The target was large ribosomal subunit protein bL21 from a Chloroflexota bacterium.

Target sequence: MGYAVFATGGKQYRVSPGDVIEVDRLDAEASGSMTFADVLLVSDEDGVHVGQPTVDGASVEASVLEHVRGRKIRIFTYRASKRRRRRMGHRQELTRVRIDSISAQPA

Starting nanobody, numbered sequentially: EVQLVESGGGLVQAGGSLRLSCAASGSISDALMVGWYRQAPGKQRVVVASILFDGLIAYSNSVKGRFTISRDNAKNTVYLQMNSLKPEDTAVYYCWLATMSLKQYWGQGTQVTVSS

Predicted structure:
């Protein structure tokens, strides 16, 4: 059992099998399972495999649990009238995934 | 663009120590990963040690316990302290940096030779 670091959506995540993480909403069609191929580092029983910048043949398999909405970013206050009119907040959209496995293959 | 310049290589007897330095032309505090690779004659370039963006340090099994990677962000410099050197540590050592956008930069390498 080990861990991996992968990149998606301009962010990086360190994960182990069984972890549940929230990533920025994925642009690709999210389904019941997915694969993260931009793996930067894998630590396993054979040692540490550090990418240049990605580890060839490595991947992180995950299951999509749900798409969630994050915290509102800003509320715009409309001060031109006696009655306040709030602009609807812009929410960060996230995808919650469970890490199922980490694969590291020799290139 | 980031330029990396290694120094500190040389000839040393087995059991000895060397400290490698890698000066970067830009800030390393924002780097995704910084580290050291080495390439022995006739072999592939392999990882020695790395520091990830969150401070996690990884060592290859062959150097764990003998080598220590560190960095000084104020000086934009990465170090590799190499102790208890063995002839099999003989290689060209390369400084390496990856940015958050996954661009990578390599130094030109510094030779380390460990005599028996």
């Amino acid at each position: 059992m080990g861990y991996a670091v992968f990149a998606t959506g301009g962010k990086q995540y360190r994960v182990s099998p069984g972890d549940v993480i929230e990533v920025d909403r994925l642009d690709a069609e999210a389904s019941g399972s997915m694969t993260f191929a931009d793996v930067l580092l894998v630590s396993d029983e054979d040692g540490v495999h550090v990418g240049q910048p990605t580890v060839d043949g490595a991947s992180v398999e995950a299951s999509v649990l749900e798409h969630v909405r994050g915290r509102k970013i800003r509320i715009f206050t409309y001060r031109a009238s006696k009655r306040r009119r709030r602009r609807m907040g812009h929410r960060q959209e996230l995808t919650r995934v469970r890490i199922d496995s980490i694969s590291a293959q020799p290139a | 663009e980031v330029q990396l310049v290694e120094s500190g290589g040389g000839l040393v007897q087995a059991g000895g120590s060397l400290r490698l330095s890698c000066a970067a032309s830009g800030s390393i505090s924002d780097a995704l990963m910084v580290g050291w690779y080495r390439q022995a004659p006739g072999k592939q370039r392999v990882v020695v040690a790395s520091i990830l963006f969150d401070g996690l340090i990884a060592y290859s099994n062959s150097v764990k316990g003998r080598f220590t990677i560190s960095r000084d962000n104020a000086k934009n410099t990465v170090y590799l302290q190499m102790n208890s050197l063995k002839p099999e540590d003989t290689a060209v050592y390369y400084c390496w940096l990856a940015t958050m956008s996954l661009k990578q930069y390599w130094g030109q390498g510094t030779q380390v030779t460990v005599s028996s």

All structures and binding outcomes here were computed, not measured.

The L32N/L56F/Q104F mutant was a better predicted binder than the starting nanobody and became the working design. Asn32 in CDR1 hydrogen-bonded to target Gln12, where leucine had only packed, and Phe56 in CDR2 stayed against target Tyr3 and Arg14. In CDR3, Phe104 gave up a hydrogen bond to the target's Gln52 backbone but lay across Val50, Gly51 and Pro53, a plausible seat for a ring. No substitution could be credited individually.

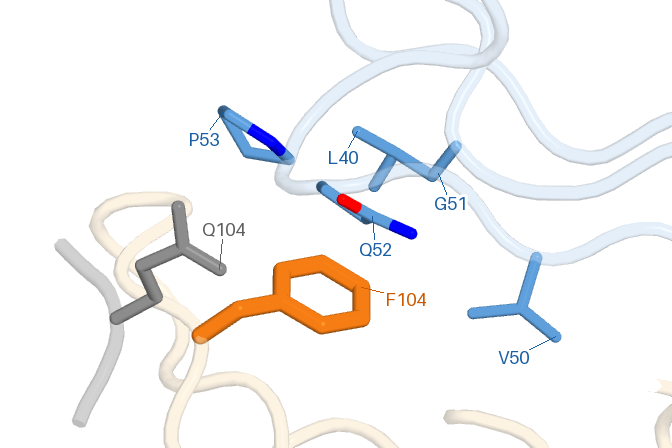
Q104F near target Val50, Gly51, Gln52 and Pro53, with the old side chain gray, the new one orange and target residues blue. Throughout, dashed lines are the polar contacts of just the one model drawn; the text goes by what most predictions agree on, which may be fewer bonds.

F53V/D54Y/W96F was predicted to destabilize the complex severely, leaving no reliable pose. Binder Phe53 had covered target Val5, Gln12, Tyr13 and Arg14, Asp54 had formed a salt bridge with Arg14, and Trp96 had rested on target Val50. Shrinking the aromatics while removing the charge probably cost too much.

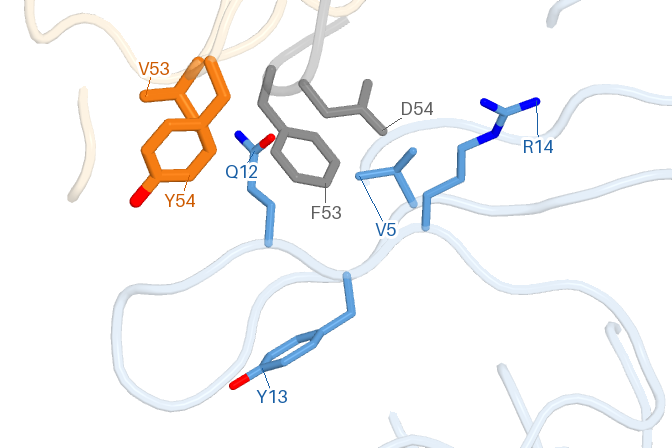
F53V and D54Y near target Val5, Gln12, Tyr13 and Arg14.

L52I/F56R/L102Y gave a far poorer predicted binder whose placement was uncertain. Binder Leu52 had only grazed the target, while Leu102 had leaned on target Leu40. Arginine at 56 would put a positive charge beside target Arg14, one possible cause.

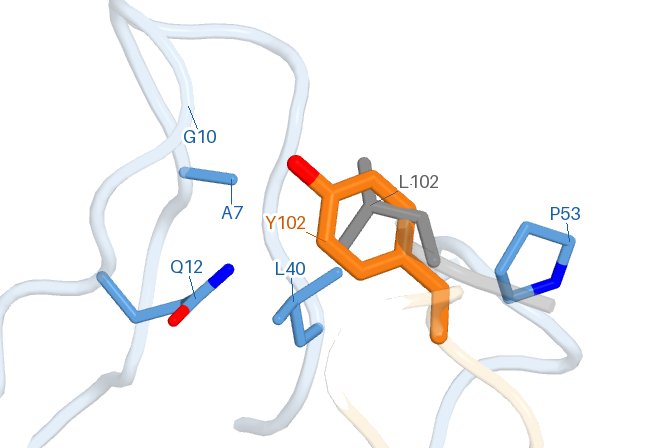
L102Y near target Ala7, Gln12, Leu40 and Pro53.

S50P/L52N/F104P was computed to be strongly unfavorable, with no dependable binding mode. Binder Ser50 and Leu52 had made little contact, but Phe104 had covered target Val50 and Pro53. Besides removing that ring, the mutant introduced prolines that may have distorted the nanobody's backbone.

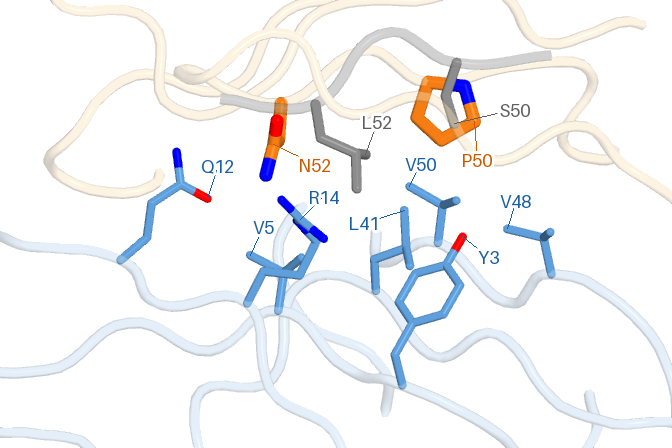
L52N and S50P near target Val5, Leu41, Val48 and Val50.

With L52Q/F53D/F56W, the predicted complex was greatly destabilized and could not be modelled with confidence. Aspartate could hardly replace the broad packing of binder Phe53, even with target Arg14 nearby, and tryptophan may have been too bulky against target Tyr3.

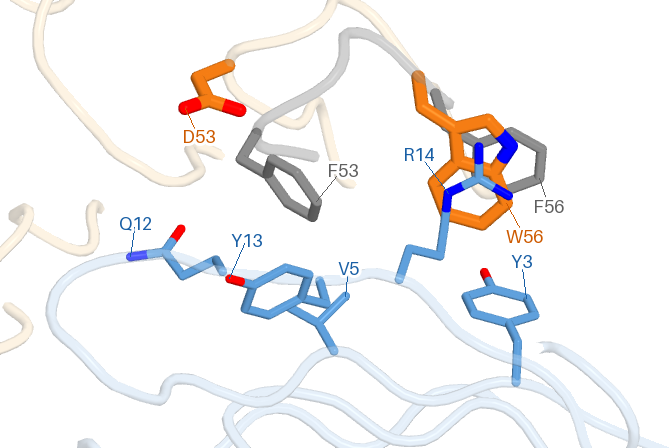
F53D and F56W, laid onto the earlier design's pose, near target Tyr3, Val5, Gln12 and Arg14.

The N32L/D54R/F104L mutant was a much poorer predicted binder, again without a trustworthy pose. It removed the groups that had bonded to target Gln12 and Arg14, along with the ring at 104. Turning binder Asp54 into arginine likely replaced attraction to Arg14 with repulsion.

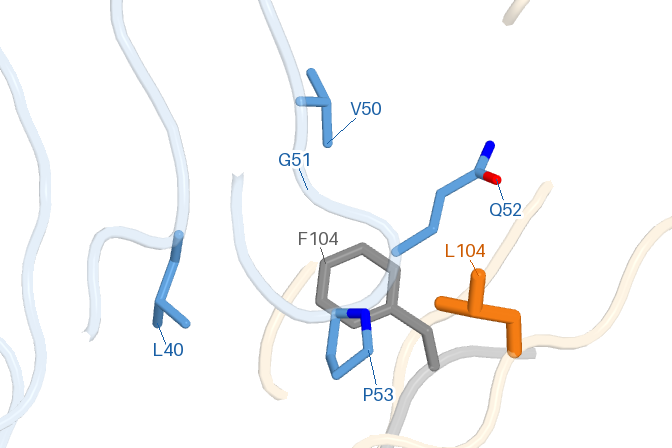
F104L near target Val50, Gly51, Gln52 and Pro53.

A98M was predicted to stabilize the complex greatly and was carried into the working design. Binder Ala98 in CDR3 had made no lasting contact, whereas methionine reached target Leu40 and Pro53. Binder Met33 also gained target Leu41, and Leu102 picked up Pro53 as Phe104 lost it. The long, flexible side chain apparently filled a hydrophobic gap, and as the only substitution it accounted for the gain.

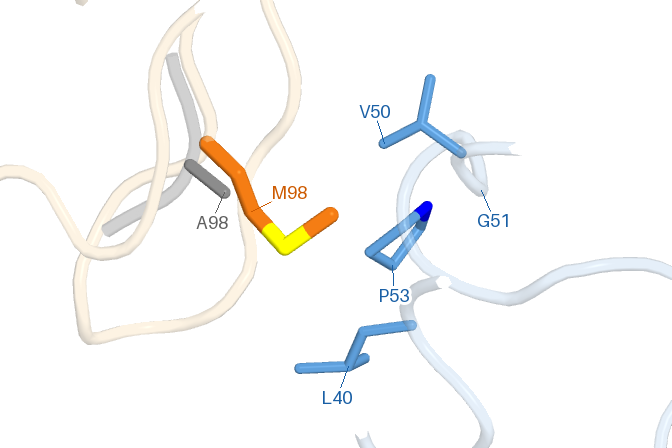
A98M near target Leu40, Val50, Gly51 and Pro53.

N32D/F56I/L102F proved highly unfavorable in the calculations. Binder Asp32 hydrogen-bonded to target Gln12, which Asn32 now only brushed. However, Ile56 lost target Tyr3 and scarcely reached Arg14, and Phe102 left target Pro53 for Ala7 and Gln12 while keeping Leu40. The lost packing seemed to outweigh the new contacts.

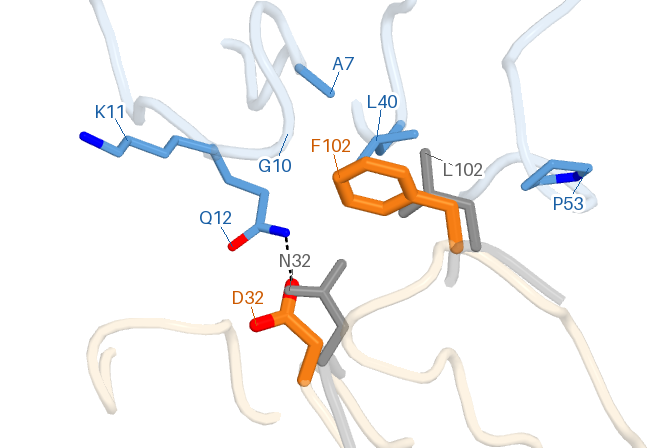
L102F and N32D near target Ala7, Gln12, Leu40 and Pro53.

V34I left predicted binding essentially unchanged and was not kept. Neither valine nor isoleucine at this CDR1 position held contact with the target, so the extra methyl group presumably had nothing to add to the interface.

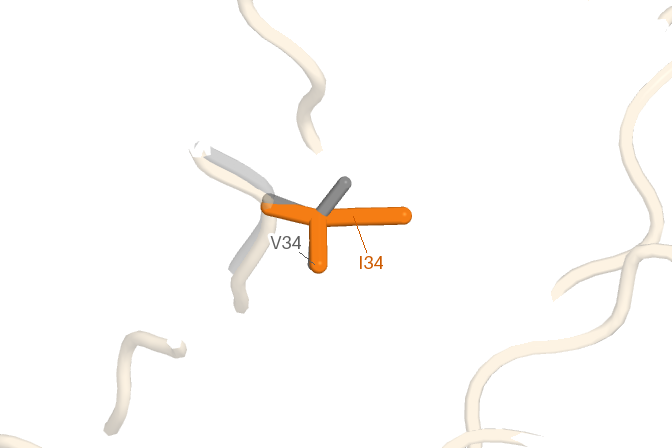
V34I, with no target residue close enough to be drawn.

A58V/M98I/F104I was predicted to destabilize the complex substantially. Binder Val58 sat more firmly against target Val48, and Ile104 kept target Gln52 and added Pro53. Ile98 retained Pro53 but missed target Leu40, suggesting that a shorter, branched side chain could not span the gap as methionine had, though the other substitutions may have contributed.

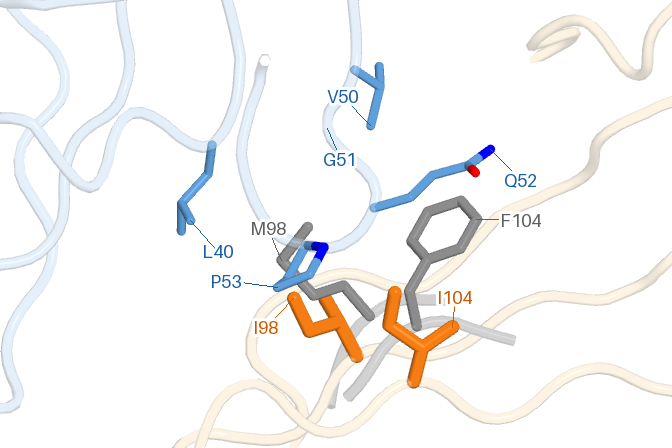
F104I and M98I near target Leu40, Val50, Gln52 and Pro53.

N32T/I57L/K103D yielded a better predicted binder, which became the working design. Binder Thr32 both hydrogen-bonded to target Gln12 and packed against it, a combination suited to threonine's hydroxyl and methyl groups. Positions 57 and 103 had no persistent target contact before or after. Thr32 was thus the visible explanation, but an indirect effect, such as the charge reversal at 103, remained possible.

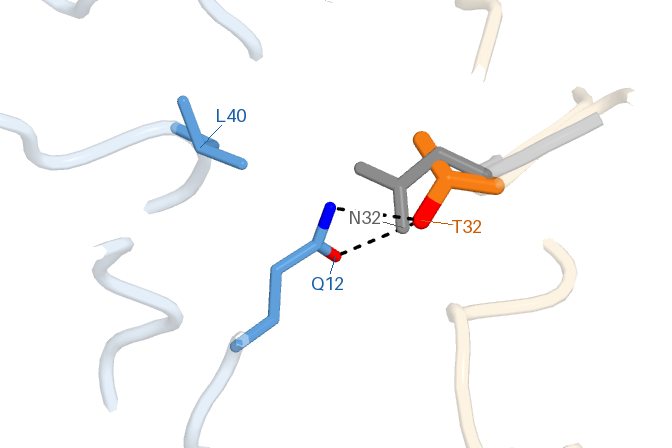
N32T near target Gln12 and Leu40.

The computed effect of T32N/F53K/L102I was strongly unfavorable. Binder Asn32 kept the hydrogen bond to target Gln12 without the packing, and Ile102 preserved leucine's contacts. Lys53 held only Gln12, abandoning target Val5, Tyr13 and Arg14, while framework Tyr37 lost target Val50 and Gln52. Exchanging a broad ring for a positive charge near Arg14 was the likeliest cause.

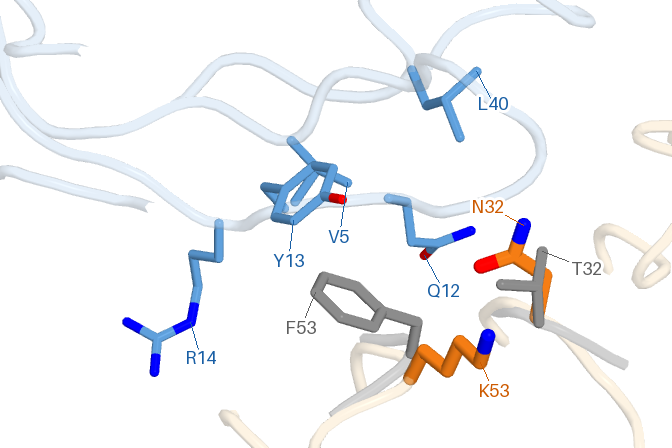
F53K and T32N near target Val5, Gln12, Tyr13 and Arg14.

T32I/M33D/F53V produced a far poorer predicted binder with no credible pose. Isoleucine lacked the hydroxyl that had bonded to target Gln12, and valine offered much less surface than binder Phe53. Aspartate would also put a charge where binder Met33 had met the hydrophobic target residues Leu40 and Leu41.

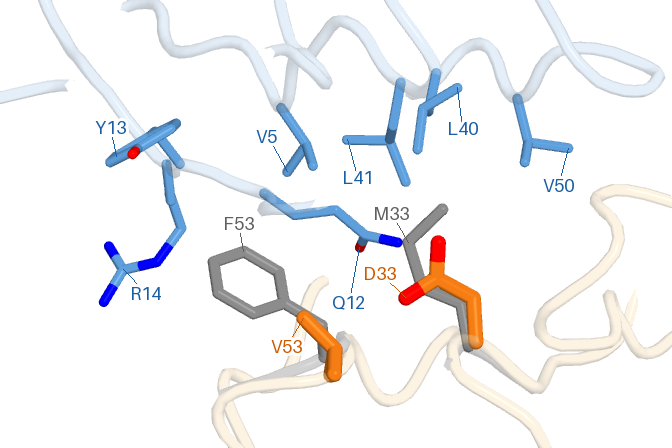
F53V and M33D, laid onto the earlier design's pose, near target Val5, Gln12, Leu40 and Leu41.

D54E/F56L/Y59V markedly destabilized the modelled complex. Binder Glu54 lost the salt bridge to target Arg14 despite keeping the charge, implying that side-chain length mattered. Leu56 slipped off target Tyr3 and only skimmed Arg14, although leucine had packed on both in the starting nanobody. Val59 lost a marginal contact with target Val48.

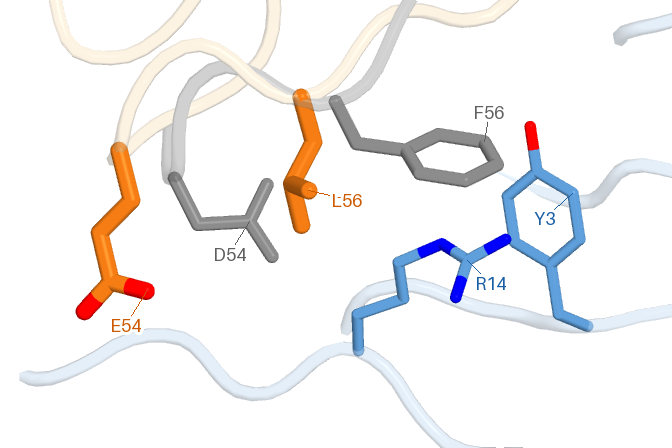
F56L and D54E near target Tyr3 and Arg14.

M33F was computed to be about neutral and was not adopted. Binder Phe33 kept target Leu40 and Leu41 and added Val5 and Val50, while binder Asn61 gained a hydrogen bond to the target's Glu45 backbone. In exchange, binder Thr32 lost target Gln12 and Tyr37 lost Val50, so gains and losses may have cancelled.

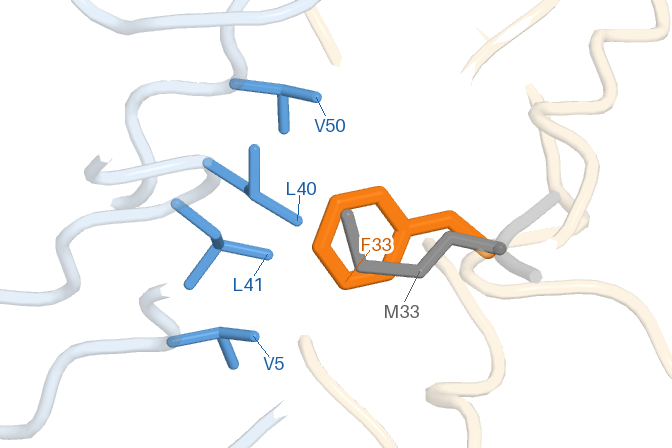
M33F near target Val5, Leu40, Leu41 and Val50.

S50T/L102N/F104L made for a much poorer predicted binder. Binder Thr50 remained at the edge of contact, and Asn102 hydrogen-bonded to target Gln12 but lost Pro53. Leu104 lost target Val50, and binder Tyr37 came away from both Val50 and Gln52. The new polar contact apparently did not repay the thinner hydrophobic cover.

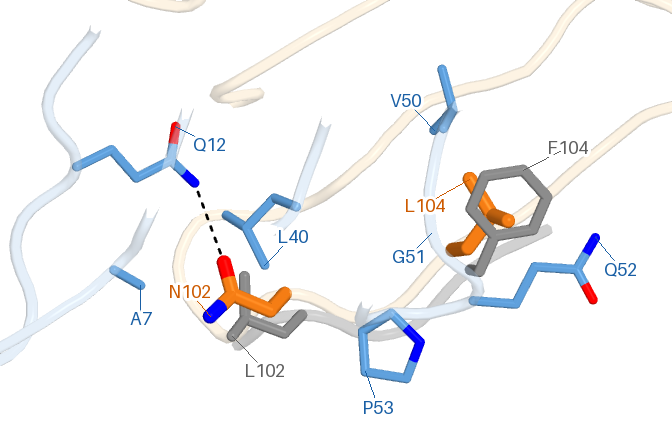
L102N and F104L near target Gln12, Leu40, Val50 and Pro53.

The best design overall carried L32T/L56F/I57L/A98M/K103D/Q104F. It was a far better predicted binder than the starting nanobody, with a confidently modelled interface.

Final sequence: EVQLVESGGGLVQAGGSLRLSCAASGSISDATMVGWYRQAPGKQRVVVASILFDGFLAYSNSVKGRFTISRDNAKNTVYLQMNSLKPEDTAVYYCWLMTMSLDFYWGQGTQVTVSS

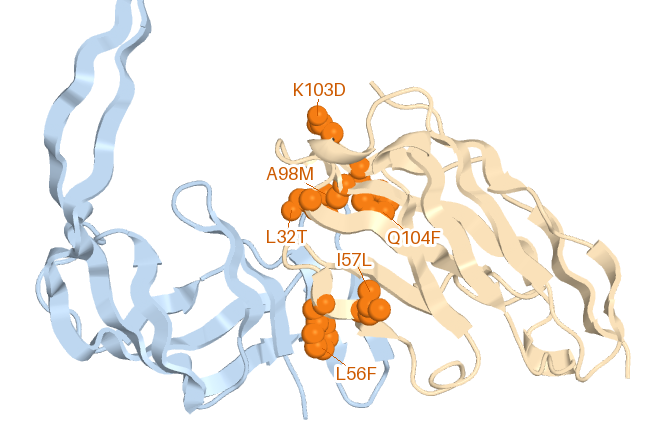
The whole final complex, with the target pale blue, the binder pale orange and side chains differing from the start as orange spheres.

The predictions favored thorough nonpolar coverage of target Leu40, Leu41, Val50 and Pro53. The clearest requirement was a long hydrophobic side chain at binder position 98, where methionine bridged Leu40 and Pro53 alongside Leu102. Methionine or phenylalanine at 33 covered Leu41, while binder Tyr37, Val47, Trp96 and Phe104 met Val50, with Tyr37 also hydrogen-bonding to target Gln52.

Around target Arg14, the predictions favored phenylalanine at binder positions 53 and 56, the former spreading over Val5, Gln12 and Tyr13 and the latter over Tyr3, with aspartate at 54 for the salt bridge. Target Gln12 was best met by a small polar side chain at 32, threonine in the best design.

They disfavored positive charge near Arg14, a longer acid at 54, charge at 33, prolines at 50 and 104, and replacing the rings at 53, 56 or 104. These warnings all came from combined substitutions, so they were less certain than the predicted benefit of Met98.